The target is an ABC transporter C-terminal domain-containing protein from Akkermansia: MERDQALASSAASAVSGAADPGAGADRKARRRMEAEIRQKKARLLRPLQEKLEQLEAEIARLETEKTEIASQLERPEVAADTEAVMELTTRFQQADRQLETCFTQWADLSEKIEETEARIEEEAERNVSGN

The starting design is a 71-residue minibinder: MRRRRIYRALRIALIILRSDAFEMKAAERIAGQGHPGTDSWLLIRPRSGDRVLRRVRRILRLMRRAERRRR

Predicted complex (target, then binder):
Amino acid sequence: MERDQALASSAASAVSGAADPGAGADRKARRRMEAEIRQKKARLLRPLQEKLEQLEAEIARLETEKTEIASQLERPEVAADTEAVMELTTRFQQADRQLETCFTQWADLSEKIEETEARIEEEAERNVSGN
Amino acid sequence: MRRRRIYRALRIALIILRSDAFEMKAAERIAGQGHPGTDSWLLIRPRSGDRVLRRVRRILRLMRRAERRRR
């Protein structure tokens, strides 16, 4: 009995929308297609966007690390210690190399996301036009 | 979406530019101390600046591309 009521509610919801059968079917088909495009974008773009956020966080972390190292080297007791300077300089250069890699990946991924969005939109336009 | 990408690109550009400005000031202060181990810091600035300019130009290209597609 209660399961039947839930199914009836679902069916009633479907029935209430049709004033003009041809117009209602066209609007329903258009909404379904639009939902499918949104789902495709989410499926294909989400992992790329997640990686982009990771790269942005890593870029910020590496820039902070470089700033912290430079701040240490400004301290006179550190700058006078030749071995400390050599170690801090090595760490600075390592962070700089990692930053170059992260930025390159970030920029390439940004371009890939743009290209993927454009491809999805072009495919959707072709399907609508019948090409 | 595209507006969010433009804001993200601007945020990355600002992080890079602010860090570069700090590093330039820090390199001057480090070298101004006159300790033998710090001479190499004056050599870091020119390479960092060229790299920063290339990164900012690429970010600006990405922002312009995203803006054109809004039309």

The site is helical and largely acidic, with a nonpolar strip that includes target Leu73, Phe92, Phe103 and Trp106. The binder covers it with two helices and their connecting loop. All structures and binding outcomes here are computed predictions, and none comes from an experiment. Each step makes one edit to the running best, initially the starting design.

## Step 1: Arg69

Lysine in place of binder Arg69 is predicted to be harmful. The arginine, in the second helix, forms salt bridges with target Glu114 and Glu121, whereas the variant cannot be placed reliably. Since the charge is preserved, arginine's reach or broad guanidinium group may matter. Arg69 stays.

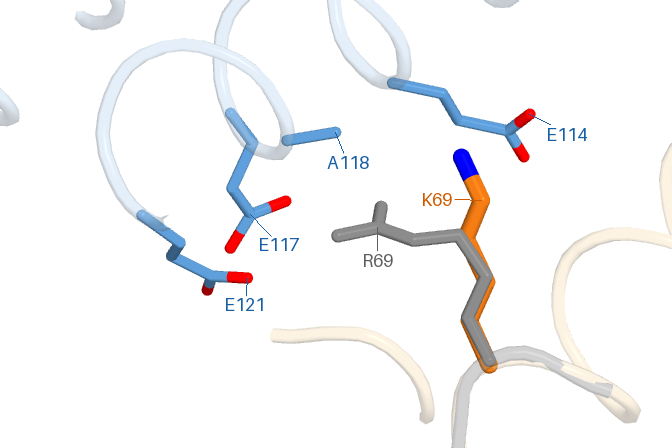
Lysine (orange) in place of binder Arg69 (gray), with target Glu114, Glu117, Ala118 and Glu121 in blue. In every panel, a dashed line is a polar contact in that particular model; a bond that most other predictions lack is treated as absent in the text.

## Step 2: Ile16

With threonine in place of binder Ile16, predicted affinity increases. Isoleucine, in the first helix, rests against target Phe103, while the smaller, more polar threonine only grazes target Ile59 and Phe103. Binder Ile12 now reaches Phe103, so the benefit may come from how neighbouring side chains settle. This design becomes the running best.

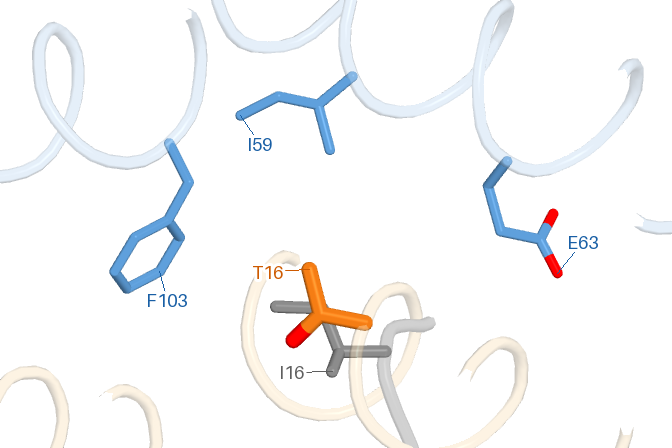
Threonine in place of binder Ile16, with target Ile59, Glu63 and Phe103.

## Step 3: Ala26

Valine in place of binder Ala26 sharply decreases predicted affinity and is discarded. Alanine, in the first helix, lightly brushes target Ala70 and Glu74. With valine no dependable complex emerges, suggesting that a branched, nonpolar side chain fits poorly here.

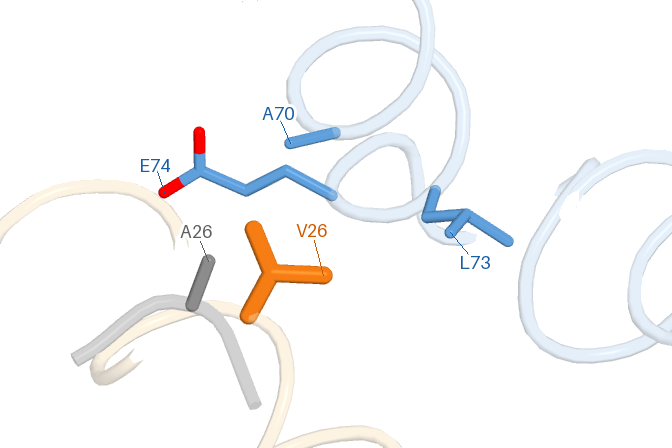
Valine in place of binder Ala26, with target Ala70, Leu73 and Glu74.

## Step 4: Ser19

Isoleucine in place of binder Ser19 is predicted to be harmful, so serine remains. Either side chain meets target Glu63 from the first helix, but in the variant binder Ile15 loses that glutamate and binder Ile59 loses target Phe103. Nonpolar bulk beside a carboxylate may disturb the surrounding fit.

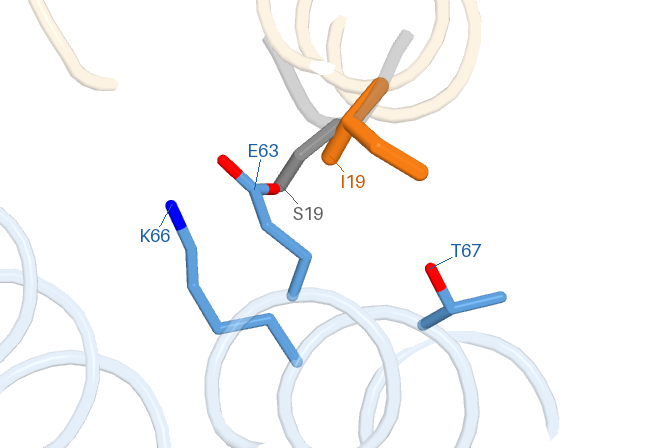
Isoleucine in place of binder Ser19, with target Glu63, Lys66 and Thr67.

## Step 5: Arg55

Phenylalanine in place of binder Arg55 leaves predicted affinity about the same. This second-helix arginine pairs with target Glu100 and lies against Phe103. Phenylalanine instead meets target Trp106 as the binder shifts, so aromatic packing and new contacts elsewhere may offset the lost salt bridge. The edit is not kept.

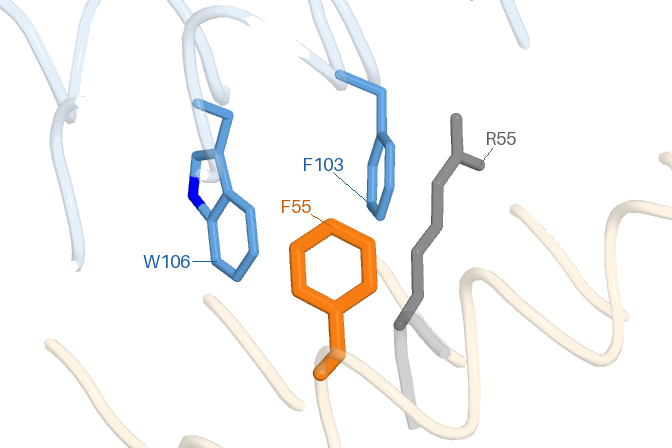
Phenylalanine in place of binder Arg55, with target Phe103 and Trp106 and the old binder overlaid on the new pose.

## Step 6: Arg8

Tyrosine in place of binder Arg8 is predicted to be very harmful and is dropped. Arginine links the first helix to target Glu56 through a salt bridge, and the variant has no convincing placement. A neutral ring probably cannot replace a positive charge at this acidic patch.

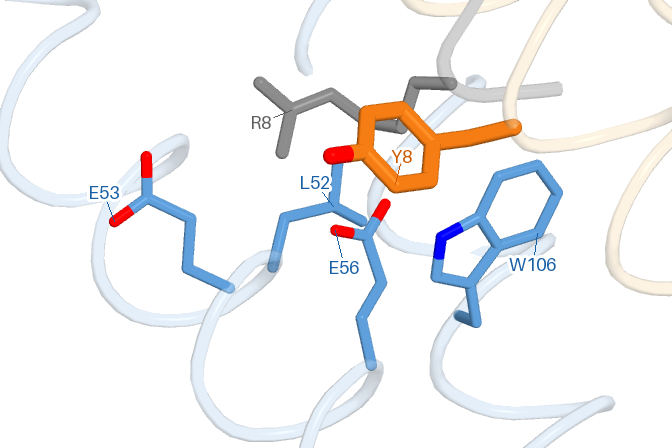
Tyrosine in place of binder Arg8, with target Leu52, Glu53, Glu56 and Trp106.

## Step 7: Arg71

Lysine in place of binder Arg71 is predicted to be harmless. Neither residue keeps a steady contact with the target from the chain's end, which is consistent with so little effect. The running best is unchanged.

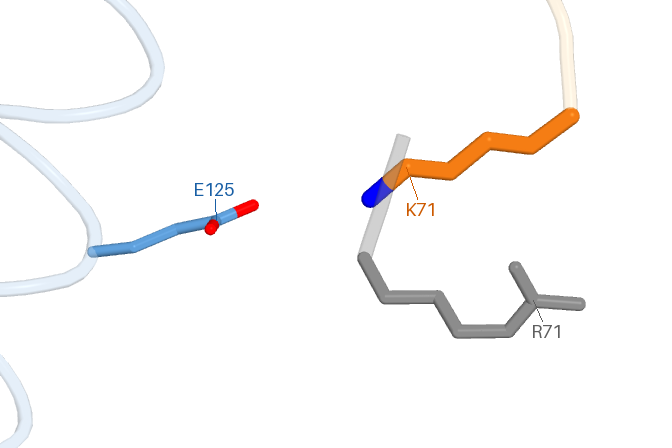
Lysine in place of binder Arg71, with target Glu125 and the old binder overlaid on the new pose.

## Step 8: Met1

With glutamate in place of binder Met1, predicted affinity decreases greatly. The terminal methionine only skims target Gln49 and Glu117. Glutamate gains a hydrogen bond to Gln49 but brings its negative charge near Glu117, and binder Gln33 loses contacts at the far end. Repulsion plausibly outweighs the new bond, and Met1 is retained.

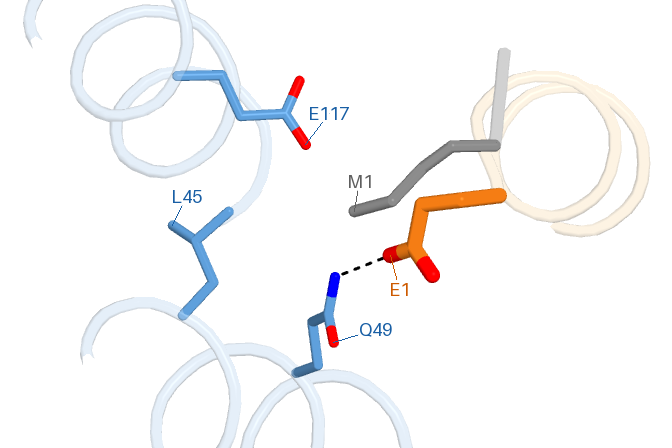
Glutamate in place of binder Met1, with target Leu45, Gln49 and Glu117.

## Step 9: Glu23

Tyrosine in place of binder Glu23 brings a large decrease in predicted affinity and is set aside. Although near target Asp96, this first-helix glutamate forms a salt bridge with target Lys66 and touches Phe92. The variant's position is uncertain, perhaps because the charge pair is lost or the ring is too bulky.

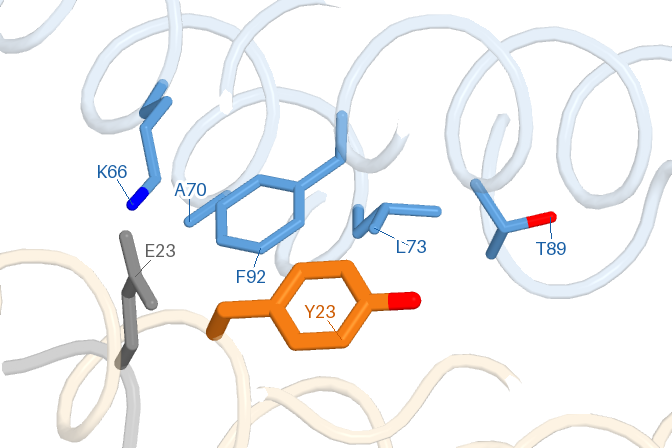
Tyrosine in place of binder Glu23, with target Lys66, Ala70, Leu73, Thr89 and Phe92.

## Step 10: His35

Isoleucine in place of binder His35 is predicted to be strongly harmful. From the connecting loop, histidine lies against target Ala79 and Ala80, while the variant yields no trustworthy arrangement. The flat, polar ring may suit this surface or the turn itself, and it stays.

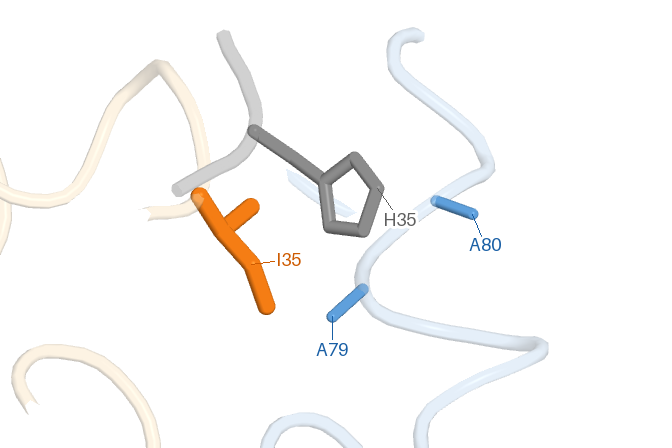
Isoleucine in place of binder His35, overlaid on the earlier pose, with target Ala79 and Ala80.

## Step 11: Arg61

Lysine in place of binder Arg61 makes little difference to predicted affinity and is not adopted. A second-helix salt bridge to target Glu111 fades to a marginal contact. Binder Arg2 meanwhile pairs with target Glu117, possibly compensating.

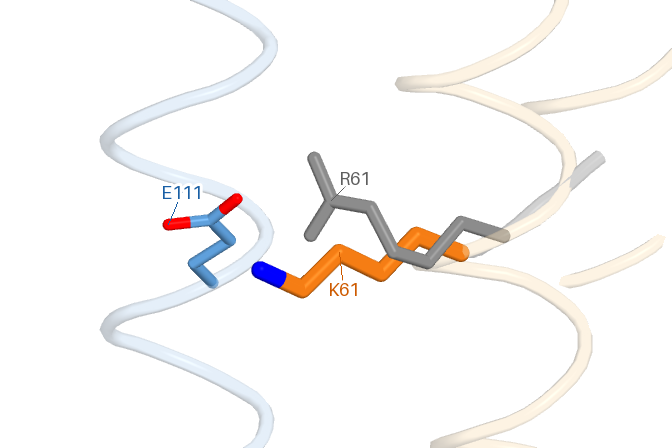
Lysine in place of binder Arg61, with target Glu111.

## Step 12: Ala26

Leucine in place of binder Ala26 is predicted to be very harmful, and alanine remains. Its light contact with target Ala70 and Glu74 gives way to an unreliable complex. As with valine, the likely difficulty is nonpolar bulk in a close space beside an acid.

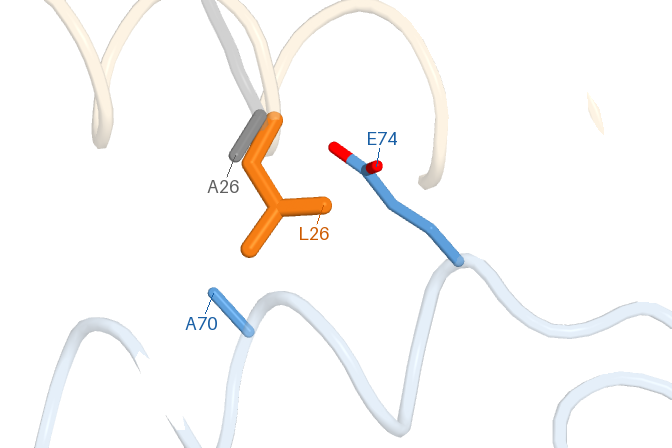
Leucine in place of binder Ala26, with target Ala70 and Glu74.

## Step 13: Ile44

With phenylalanine in place of binder Ile44, predicted affinity decreases. This second-helix position trades packing against target Phe92 for the polar Gln93, and binder Glu23 and Arg29 lose their salt bridges. Despite new contacts in and near the loop, the larger ring seems to worsen the fit, and it is not kept.

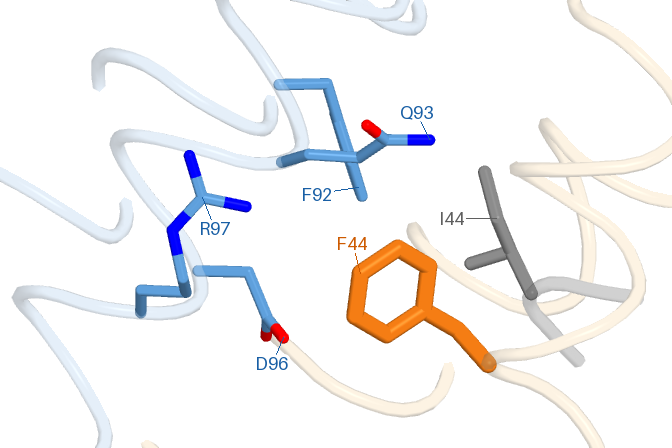
Phenylalanine in place of binder Ile44, with target Phe92, Gln93, Asp96 and Arg97.

## Step 14: Arg58

Histidine in place of binder Arg58 is predicted to be harmless. The second helix gives up salt bridges here to target Asp108 and Glu111, but histidine keeps contact with Ala107 and adds Trp106. Ring packing may balance the loss. The running best retains arginine.

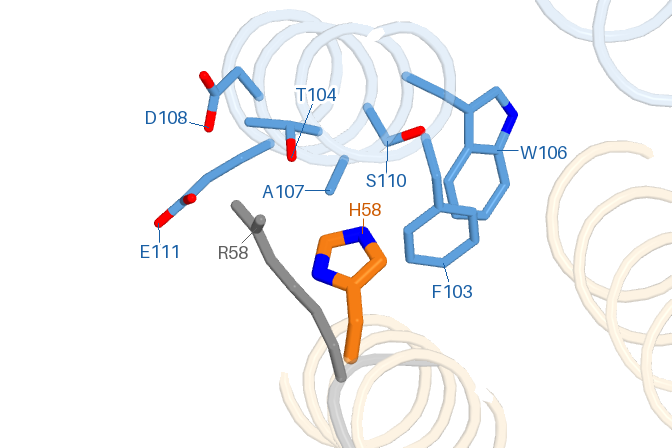
Histidine in place of binder Arg58, with target residues including Trp106, Ala107, Asp108 and Glu111.

## Step 15: Trp41

Glutamine in place of binder Trp41 decreases predicted affinity steeply and is rejected. From the second helix, tryptophan spans target Leu73, Thr89 and Phe92 and hydrogen bonds to Thr89. The variant cannot be positioned with confidence, probably because a smaller, polar amide cannot cover this mostly nonpolar patch.

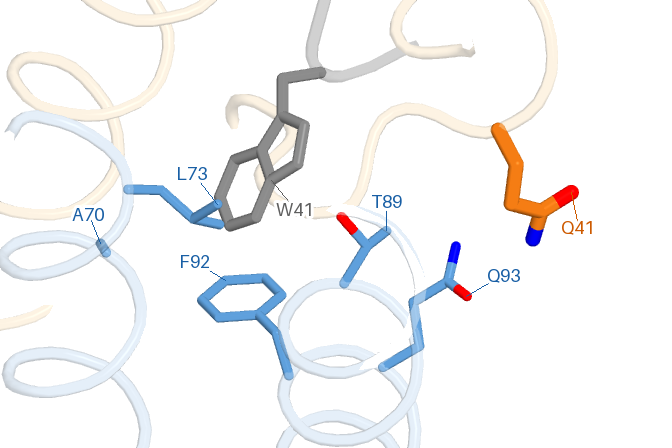
Glutamine in place of binder Trp41, overlaid on the earlier pose, with target residues including Leu73, Thr89 and Phe92.

## Step 16: Pro36

Isoleucine in place of binder Pro36 is predicted to be highly harmful, so proline stays. Its faint contacts with target Thr82 and Val85 do not explain why the variant lacks a reliable placement. Proline's rigid backbone may help set the start of the second helix.

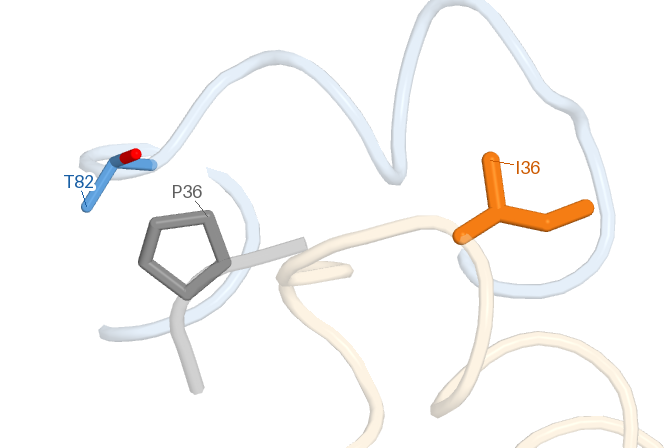
Isoleucine in place of binder Pro36, overlaid on the earlier pose, with target Thr82.

## Step 17: Arg51

With serine in place of binder Arg51, predicted affinity decreases sharply. The second-helix arginine pairs with target Asp96 despite the nearby positive charge of target Lys66. Short, neutral serine cannot make that salt bridge, which may explain why no well-defined complex results. Arg51 is retained.

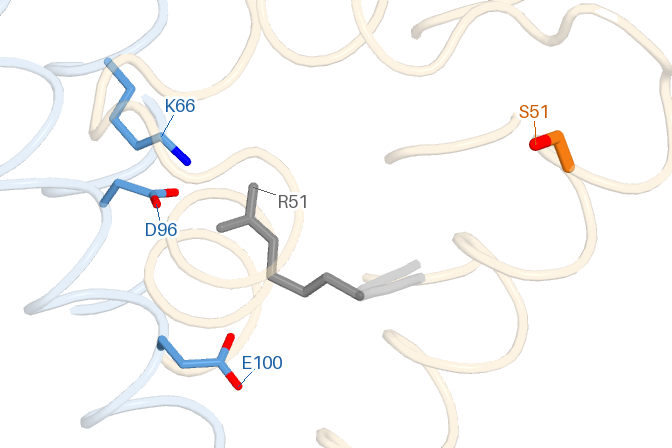
Serine in place of binder Arg51, overlaid on the earlier pose, with target Lys66, Asp96 and Glu100.

## Step 18: Ala26

Serine in place of binder Ala26 is predicted to be very helpful. Where alanine only brushes target Ala70 and Glu74, serine sits against both and hydrogen bonds to Glu74. Unlike valine and leucine, it apparently gives the carboxylate a partner while adding little bulk. Binder Thr38 also regains contact with target Ala79, and this design becomes the running best.

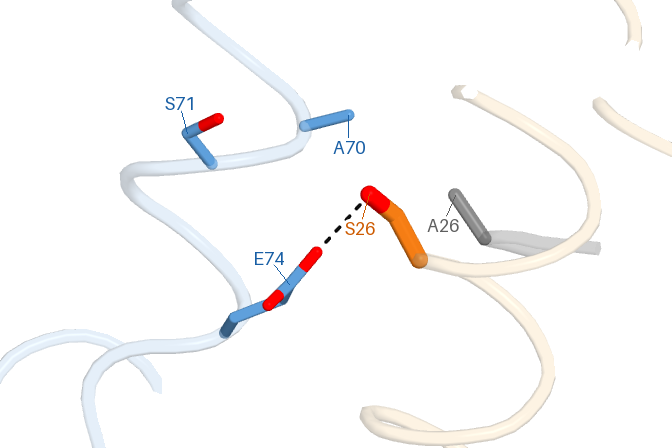
Serine in place of binder Ala26, with target Ala70, Ser71 and Glu74.

## What the target wants from a binder

The best design carries Thr16 and Ser26 and is predicted to bind far better than the start: MRRRRIYRALRIALITLRSDAFEMKSAERIAGQGHPGTDSWLLIRPRSGDRVLRRVRRILRLMRRAERRRR

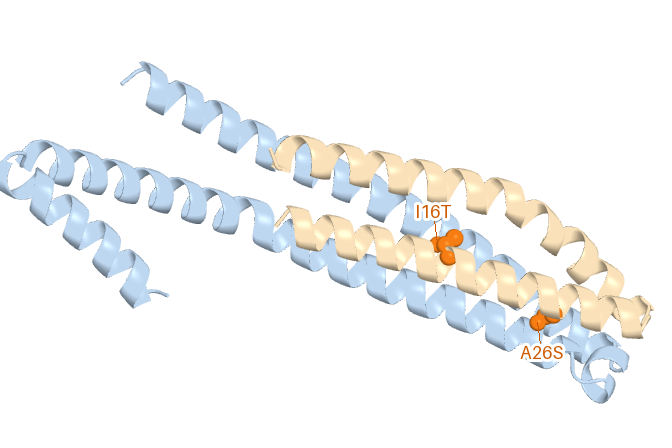
The whole final complex, with the target pale blue, the binder pale orange, and binder Thr16 and Ser26 as orange spheres.

The predictions favor nonpolar packing flanked by matched charges. Binder Trp41 supplies a large ring over target Leu73 and Phe92, and isoleucine suits neighbouring position 44 better than phenylalanine. Binder Ile12, Ile59 and Leu62 cover target Trp106, although no edit tests them. Arginine is favored at binder positions 8, 51 and 69, facing target acids, and glutamate at 23, facing target Lys66. Binder positions 55, 58, 61 and 71 tolerate the replacements tried.

Along the middle of the first helix, the predictions favor small polar side chains: threonine at 16, serine at 19 and especially serine at 26, beside target Glu74. They disfavor nonpolar bulk at binder positions 19 and 26, an acid at position 1 near target Glu117, and isoleucine in place of binder His35 or Pro36 at the turn between the helices.